# A minibinder against a Sel1 repeat family protein

The starting design is an 89-residue helical minibinder that rests mainly its first and third helices against a Sel1 repeat family protein from Alphaproteobacteria. These cover a largely hydrophobic surface and nearby loops, while acidic residues on helix 2 pair with a target lysine.

Target sequence: MIDSSAYIDALAEAQSTTREDARVISLLEQACEEGDDRATYALAQCSRYGSFGYPLDTQKAHNLTKTLENSNIAEAIFNLARDYDIGHCVRADPKKAFALYMSAALLGDAESCAQVAQYFNRGEIVPLNRKIAKAWKARSKCDEKLIAPPYRRWLS

Starting binder: SKKEKRLTNALVEYFILKYRANMGYPDGDEEELEEVKEELKELYEKATPEEKKAFKKRAKRLIKVFKELFKEVSVEDLIELLKSLGMDF

Structure prediction before any mutation:
């Protein structure tokens, strides 16, 4: 939705051979304050891995990612689903994880499609169904956009 | 918009809860199902005409995707909910 120029500048700085870590973070924080969801996700990842000198804080990474639950950032929704799936920073909730994987999959996230397929292969939250699992697995190999354009990856 | 995206996500949640209920899965889903249904109604009523148009487009796409990917699982409960919101199908 919001397309902050500070986010674009943060990307350019992060990829520069003469980058200043503090400038990358300052630009991401500015873009995040302006409401650019890409920057919020980038800060979540910086918090998750301690990138660019940002303090490593997995709880903060989870909290930032959670604010993106209703965004178009499919990879963030996938990461949030995984947090609920395994109980990382939050009490495990496979039913919520499945719904979030479905939402990310409908935005085109291939890993989320594979996870939806696995739920139907396990039969834990939904009954085992090999036909449905096979269909979702096949979709995980497609580059189809279902509802909204896919999120561009933060540096990957 | 975020409201439009929340409407779409709530519809996915409703489908999953309803599918689980139809398959006899555990207690607790009935209350959550009603809460999601009421949230959908409230969000739709408060949505602008543009948001309603975008949601209708996404709901039709979602129905098509669910029919293709869920195979023999019926989407009629989802269609019935959408009709109760005043949508044509």
């Amino acid at each position: 939705m919001i397309d902050s120029s500070a986010y674009i500048d943060a990307l350019a700085e992060a990829q520069s051979t003469t980058r200043e870590d503090a400038r990358v973070i300052s630009l991401l924080e500015q873009a995040c304050e302006e409401g650019d969801d890409r920057a919020t996700y980038a800060l979540a990842q910086c918090s998750r891995y301690g990138s660019f000198g940002y303090p490593l804080d997995t709880q903060k990474a989870h909290n930032l990612t959670k604010t993106l639950e209703n965004s178009n950032i499919a990879e963030a929704i996938f990461n949030l689903a995984r947090d609920y799936d395994i109980g990382h920073c939050v009490r495990a909730d496979p039913k919520k994880a499945f719904a979030l994987y479905m939402s990310a999959a409908l935005l085109g996230d291939a890993e989320s499609c594979a996870q939806v397929a696995q739920y139907f292969n396990r039969g834990e939250i939904v009954p085992l169904n090999r036909k449905i699992a096979k269909a979702w697995k096949a979709r995980s190999k497609c580059d189809e956009k279902l509802i909204a354009p896919p999120y561009r990856r933060w540096l990957s | 918009s975020k409201k439009e995206k929340r409407l779409t996500n709530a519809l996915v949640e409703y489908f999953i809860l309803k599918y689980r209920a139809n398959m006899g899965y555990p207690d607790g889903d009935e209350e959550e199902l009603e809460e999601v249904k009421e949230e959908l109604k409230e969000l739709y009523e408060k949505a602008t005409p543009e948001e309603k148009k975008a949601f209708k487009k996404r709901a039709k796409r979602l129905i098509k995707v669910f029919k293709e990917l869920f195979k023999e699982v019926s989407v009629e409960d989802l269609i019935e909910l959408l009709k109760s919101l005043g949508m044509d199908f």

All structures and binding effects here are computed predictions, not experimental findings. Each variant is made from and compared with the parent sequence, the best design so far.

## Helices 1 and 3

Binder Leu17 lies against target Lys95, and binder Phe70, in helix 3, against target Met102, Phe120, Ile132 and Trp136. Would you expect alanine in place of Leu17 and valine in place of Phe70 to destabilise the complex?

Yes, it is likely to be greatly destabilised, and no reliable binding arrangement emerges. Both side chains shrink, so lost packing is a plausible cause, though neither replacement is tested alone.

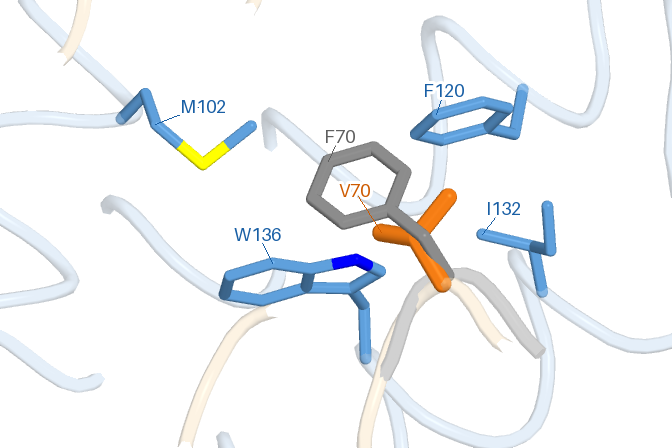
Valine (orange) in place of binder Phe70 (gray), with target Met102, Phe120, Ile132 and Trp136 (blue). Only one of the repeated predictions is pictured each time, with dashes for its possible hydrogen bonds; the description keeps to bonds found in a majority of the models.

Binder Lys2, in helix 1, forms a salt bridge with target Asp37, and binder Val65, in helix 3, touches target Leu146. With arginine in place of Lys2 and serine in place of Val65, does the binder become less sticky?

Yes, it is predicted to be far less sticky and cannot be placed on the target with confidence. Arginine keeps the charge, so suspicion falls on the polar serine, without proof.

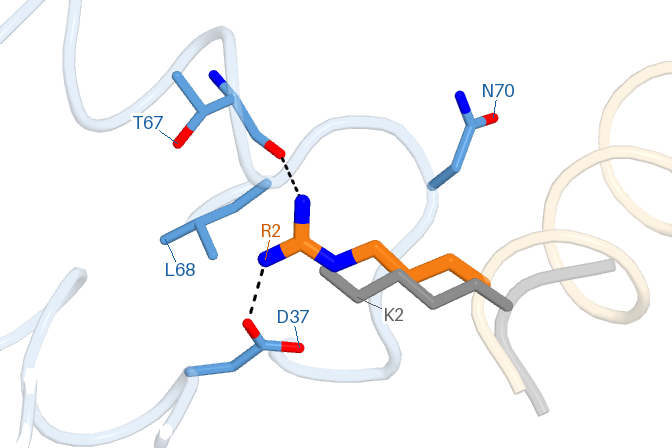
Arginine in place of binder Lys2, with target Asp37, Thr67, Leu68 and Asn70.

In helix 1, binder Lys5 rests on target Asn70, Ser71 and Leu107, while binder Thr8 grazes target Ile147. Should you expect arginine in place of Lys5 and alanine in place of Thr8 to leave binding intact, or change it?

Predicted binding changes greatly for the better, and both replacements enter the parent sequence. Arg5 keeps the same partners and Ala8 has no steady one, so the contacts do not explain the gain.

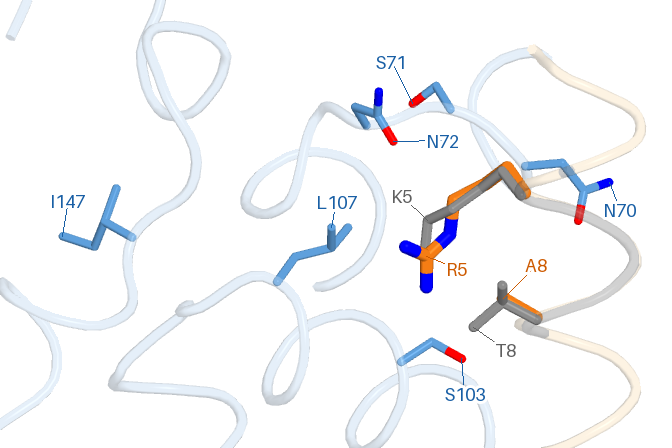
Arginine in place of binder Lys5 and alanine in place of Thr8, with target Asn70, Ser71, Leu107 and Ile147.

## The middle of helix 1

Binder Ile16 nestles against target Phe98, Ala99 and Met102. Would you expect threonine in place of Ile16 to destabilise the complex?

Yes, a large destabilisation is predicted. Thr16 reaches only target Phe98; binder Phe15 picks up target Met102, and binder Leu17 leaves target Lys95. A smaller, more polar side chain probably covers this hydrophobic patch poorly.

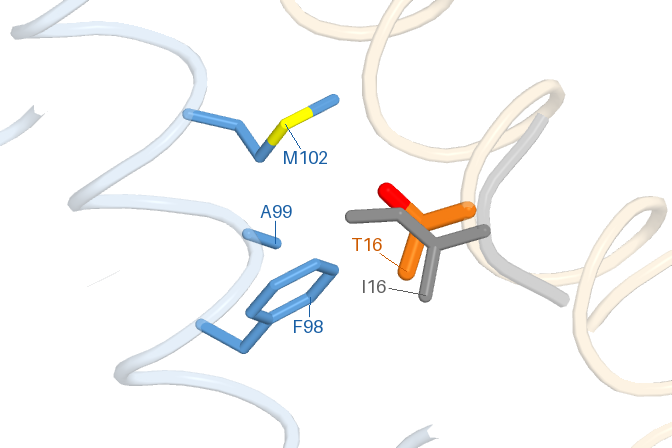
Threonine in place of binder Ile16, with target Phe98, Ala99 and Met102.

The parent sequence still has Ile16 on that patch and Lys2 paired with target Asp37. With glutamate in place of Lys2 and threonine in place of Ile16, is the binder less sticky?

Yes, it is modelled as much less sticky. Glu2 loses the salt bridge and only brushes target Asn70, while Thr16 again holds just target Phe98. New contacts, from binder Arg20 to target Ile125 and binder Glu72 to target Asn129, do not compensate. The threonine alone could account for the loss.

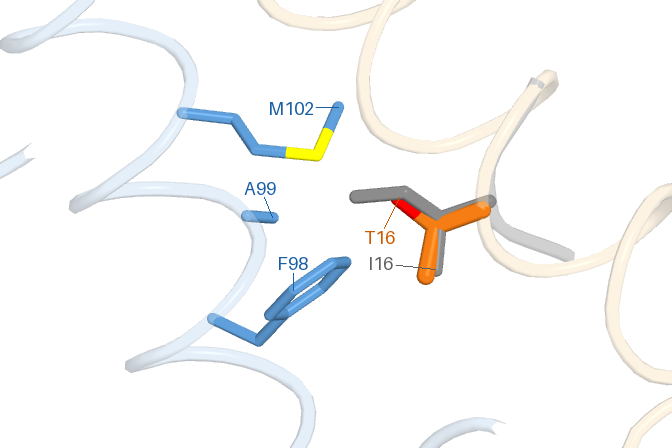
Threonine in place of binder Ile16, beside target Phe98, Ala99 and Met102.

Binder Tyr19 lies against target Phe120, Val126 and Pro127. Should phenylalanine in place of Tyr19 leave binding intact, or change it?

Computed binding becomes much worse. The ring keeps the same partners, so the hydroxyl appears to matter in a way these contacts do not reveal.

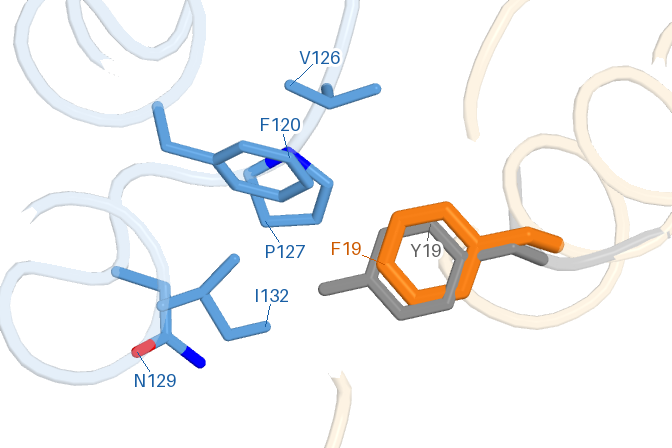
Phenylalanine in place of binder Tyr19, with target Phe120, Val126, Pro127 and Asn129.

Binder Glu13 and Arg20 sit near like charges, target Glu69 and Lys95 respectively. Arg20 also leans on that lysine and hydrogen-bonds to the backbone of target Ile125. Would asparagine in place of Glu13 and methionine in place of Arg20 destabilise the complex?

Yes, it is predicted to be much less stable. Asn13 skims target Ala99, Met20 rests on target Val126, and binder Arg5, Asn9 and Ile16 lose contacts, although Val12 gains target Leu106. Losing the arginine's hydrogen bond may outweigh any relief from repulsion.

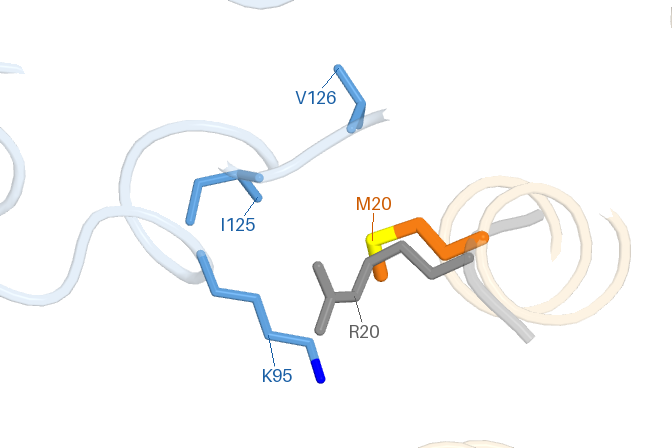
Methionine in place of binder Arg20, with target Lys95, Ile125 and Val126.

## Helix 3 and the surrounding positions

Binder Leu62, in helix 3, touches target Leu106. With tyrosine in place of Leu62, does the binder become less sticky?

No, it is predicted to be stickier, and Tyr62 joins the parent sequence. Its partner is still target Leu106, so the contacts offer no clear reason.

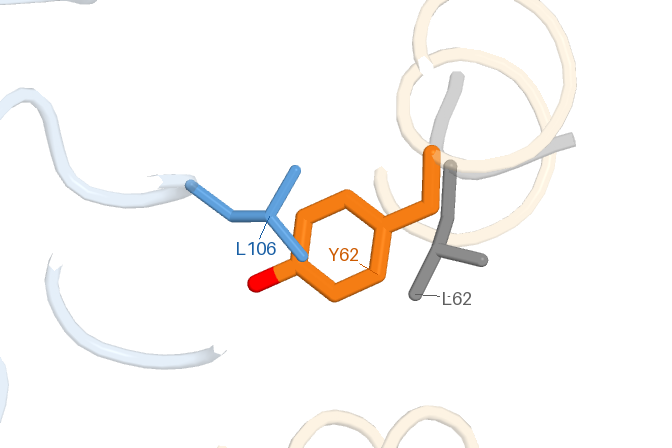
Tyrosine in place of binder Leu62, with target Leu106.

Binder Lys37, in helix 2, makes no lasting contact with the target. Should you expect arginine in place of Lys37 to leave binding intact, or change it?

Predicted binding stays about the same, and the replacement is not kept. Arg37 also stays off the target and keeps the charge, which probably explains the result.

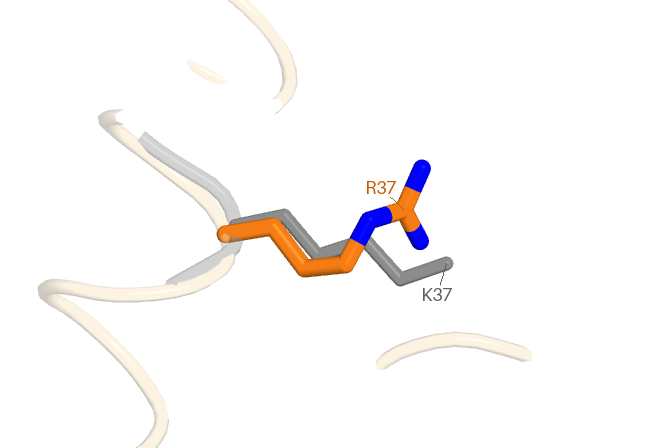
Arginine in place of binder Lys37, with no target residue close enough to draw.

Binder Glu13 now grazes target Ala99, while binder Arg20, near target Lys95, still bonds to the target Ile125 backbone. Would leucine in place of both Glu13 and Arg20 destabilise the complex?

Yes, severe destabilisation is expected. Leu13 has no steady partner and Leu20 meets target Val126, which binder Tyr19 loses; binder Val12 again gains target Leu106. Like methionine, leucine cannot supply the arginine's hydrogen bond, a plausible shared cause, though position 13 changes in both variants.

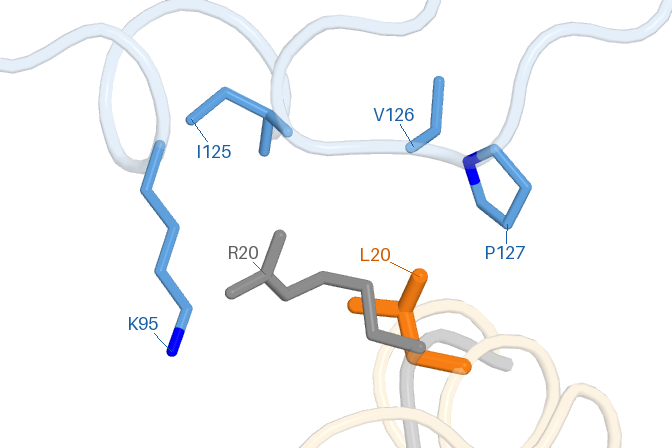
Leucine in place of binder Arg20, with target Lys95, Ile125, Val126 and Pro127.

Binder Arg5 lies along target Asn70, Ser71 and Asn72, and binder Tyr62 on target Leu106. With asparagine in place of Arg5 and leucine in place of Tyr62, is the binder less sticky?

No, it is modelled as about equally sticky, and the parent sequence stands. Asn5 hydrogen-bonds to target Asn72 and the Asn70 backbone, while Leu62 keeps target Leu106. The new bonds might offset giving up the tyrosine.

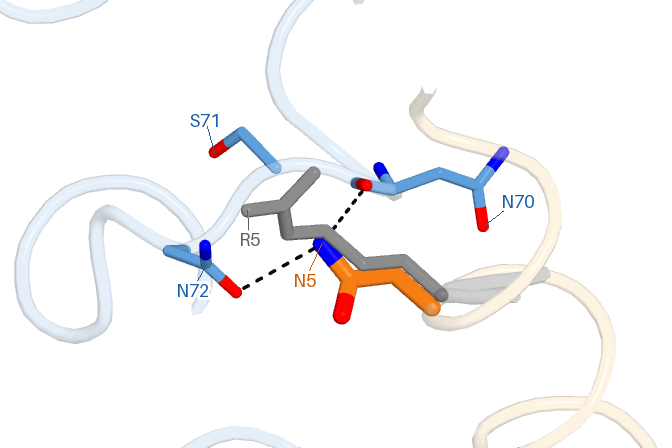
Asparagine in place of binder Arg5, with target Asn70, Ser71 and Asn72.

Binder Arg6, in helix 1, touches target Asn70, and binder Val73, in helix 4, just reaches target Ile132. Should lysine in place of Arg6 and alanine in place of Val73 leave binding intact, or change it?

Binding is expected to stay intact, and neither is carried forward. Lys6 retains target Asn70, and Ala73 gives up only a marginal contact, so little seems to be lost.

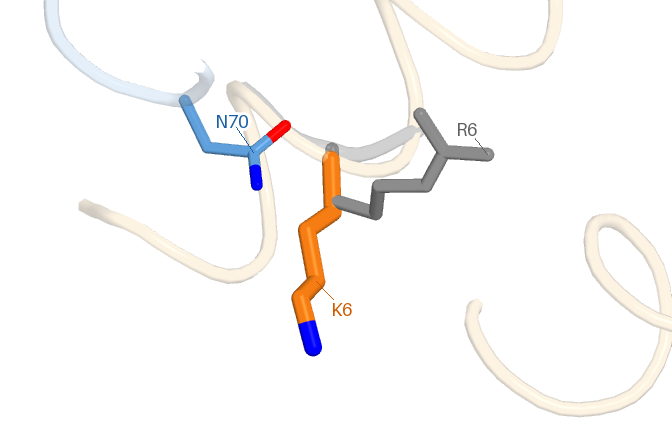
Lysine in place of binder Arg6, with target Asn70.

Binder Glu13 brushes target Ala99, and binder Leu69, in helix 3, sits on target Ala135 and Trp136. Would you expect arginine in place of Glu13 and isoleucine in place of Leu69 to destabilise the complex?

No, it is predicted to be stabilised, and both enter the parent sequence. Their partners are unchanged. A positive charge may suit nearby target Glu69, or isoleucine may fit better, but the effects cannot be separated.

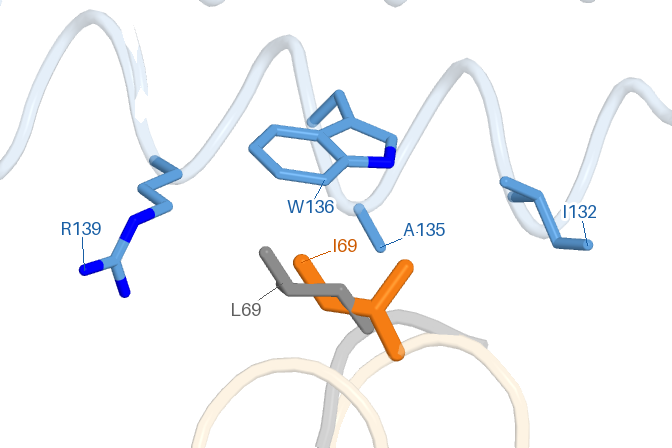
Isoleucine in place of binder Leu69, with target Ile132, Ala135, Trp136 and Arg139.

Binder Tyr62 still rests on target Leu106. With asparagine in place of Tyr62, does the binder become less sticky?

No, predicted stickiness is about equal, and the tyrosine stays. Asn62 also reaches target Leu106, which argues against ring size alone explaining tyrosine's earlier advantage.

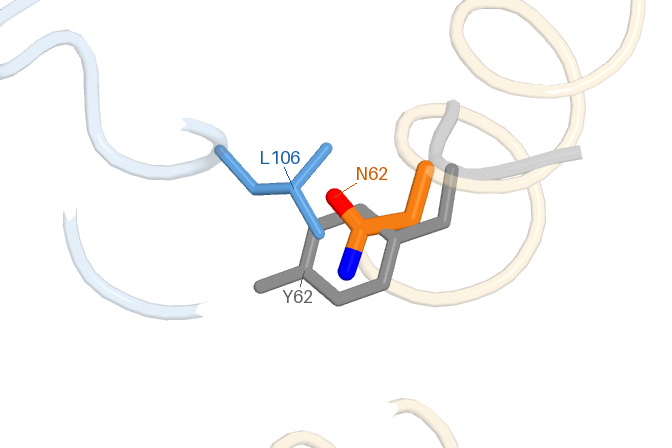
Asparagine in place of binder Tyr62, with target Leu106.

## The hydrophobic patches and polar rim

Binder Lys2 now only skims target Asn70, while binder Ile16 covers target Phe98, Ala99 and Met102. Should glutamate in place of both Lys2 and Ile16 leave binding intact, or change it?

Modelled binding changes greatly for the worse. Glu2 keeps the glancing contact, but Glu16 loses target Met102. Placing a charge on a hydrophobic patch is the likelier cause, consistent with the threonine result.

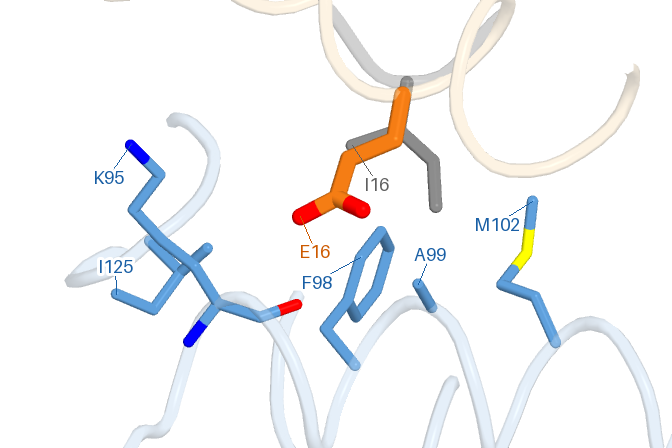
Glutamate in place of binder Ile16, with target Lys95, Phe98, Ala99 and Met102.

Binder Asn9, in helix 1, hydrogen-bonds to target Asn70, Ser103 and the Glu69 backbone. Binder Arg58, in helix 3, grazes target Asn72 and Leu107. Would aspartate in place of Asn9 and asparagine in place of Arg58 destabilise the complex?

No, computed stability is about the same, and neither is kept. Asp9 loses only the backbone bond, probably because it lacks asparagine's donor group. Asn58 has no steady partner, but binder Arg61 gains a bond to the target Leu106 backbone, which may compensate.

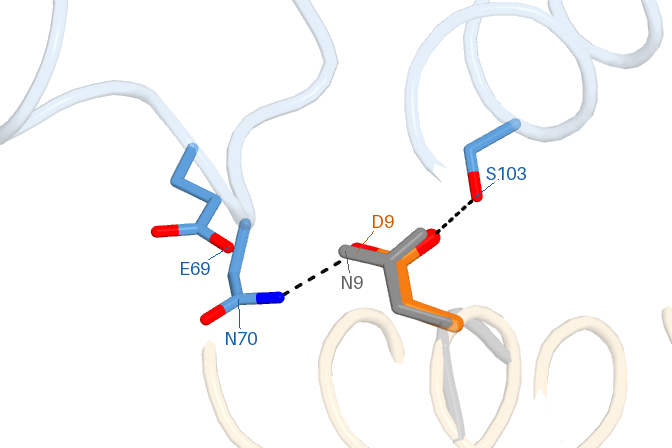
Aspartate in place of binder Asn9, with target Glu69, Asn70 and Ser103.

In the parent sequence, Arg61 in helix 3 has no stable target contact, and Phe70 lies against target Phe120, Ile132 and Trp136. With glutamine in place of Arg61 and tyrosine in place of Phe70, is the binder less sticky?

No, it is predicted to be about as sticky, and the parent sequence is unchanged. Gln61 stays clear of the target. Tyr70 keeps the ring's packing, which probably matters more than its added hydrogen bond to target Trp136.

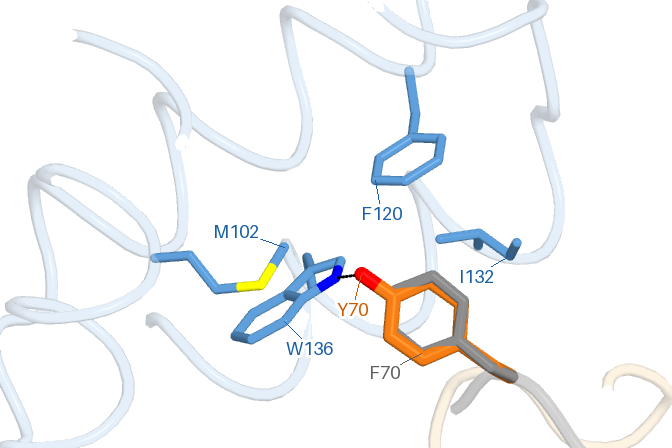
Tyrosine in place of binder Phe70, with target Met102, Phe120, Ile132 and Trp136.

## The whole interface

The best design carries Arg5, Ala8, Arg13, Tyr62 and Ile69, and is predicted to bind far better than the starting design.

Final binder: SKKERRLANALVRYFILKYRANMGYPDGDEEELEEVKEELKELYEKATPEEKKAFKKRAKRYIKVFKEIFKEVSVEDLIELLKSLGMDF

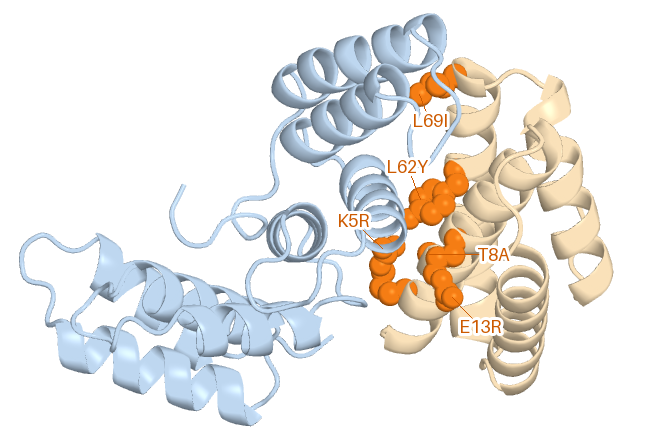
The final complex, with the target pale blue, the binder pale orange and side chains that differ from the start as orange spheres.

On helix 1, the predictions favour hydrophobic Ile16 against target Phe98, Ala99 and Met102, and Tyr19, hydroxyl included, against target Phe120 and Val126. They appear to favour hydrogen bonds from binder Arg20 to the target Ile125 backbone and from position 9 to target Asn70 and Ser103. On helix 3, they point to an aromatic ring at 70 and a branched hydrophobic residue at 69, both beside target Trp136.

Predicted gains come from binder Arg5 together with Ala8, Arg13 together with Ile69, and Tyr62, although asparagine later does about as well at 62. The predictions argue against polar or charged residues at 16 and phenylalanine at 19. Less certainly, because those replacements come paired, they also disfavour nonpolar residues at 20, serine at 65 and smaller side chains at 17 and 70.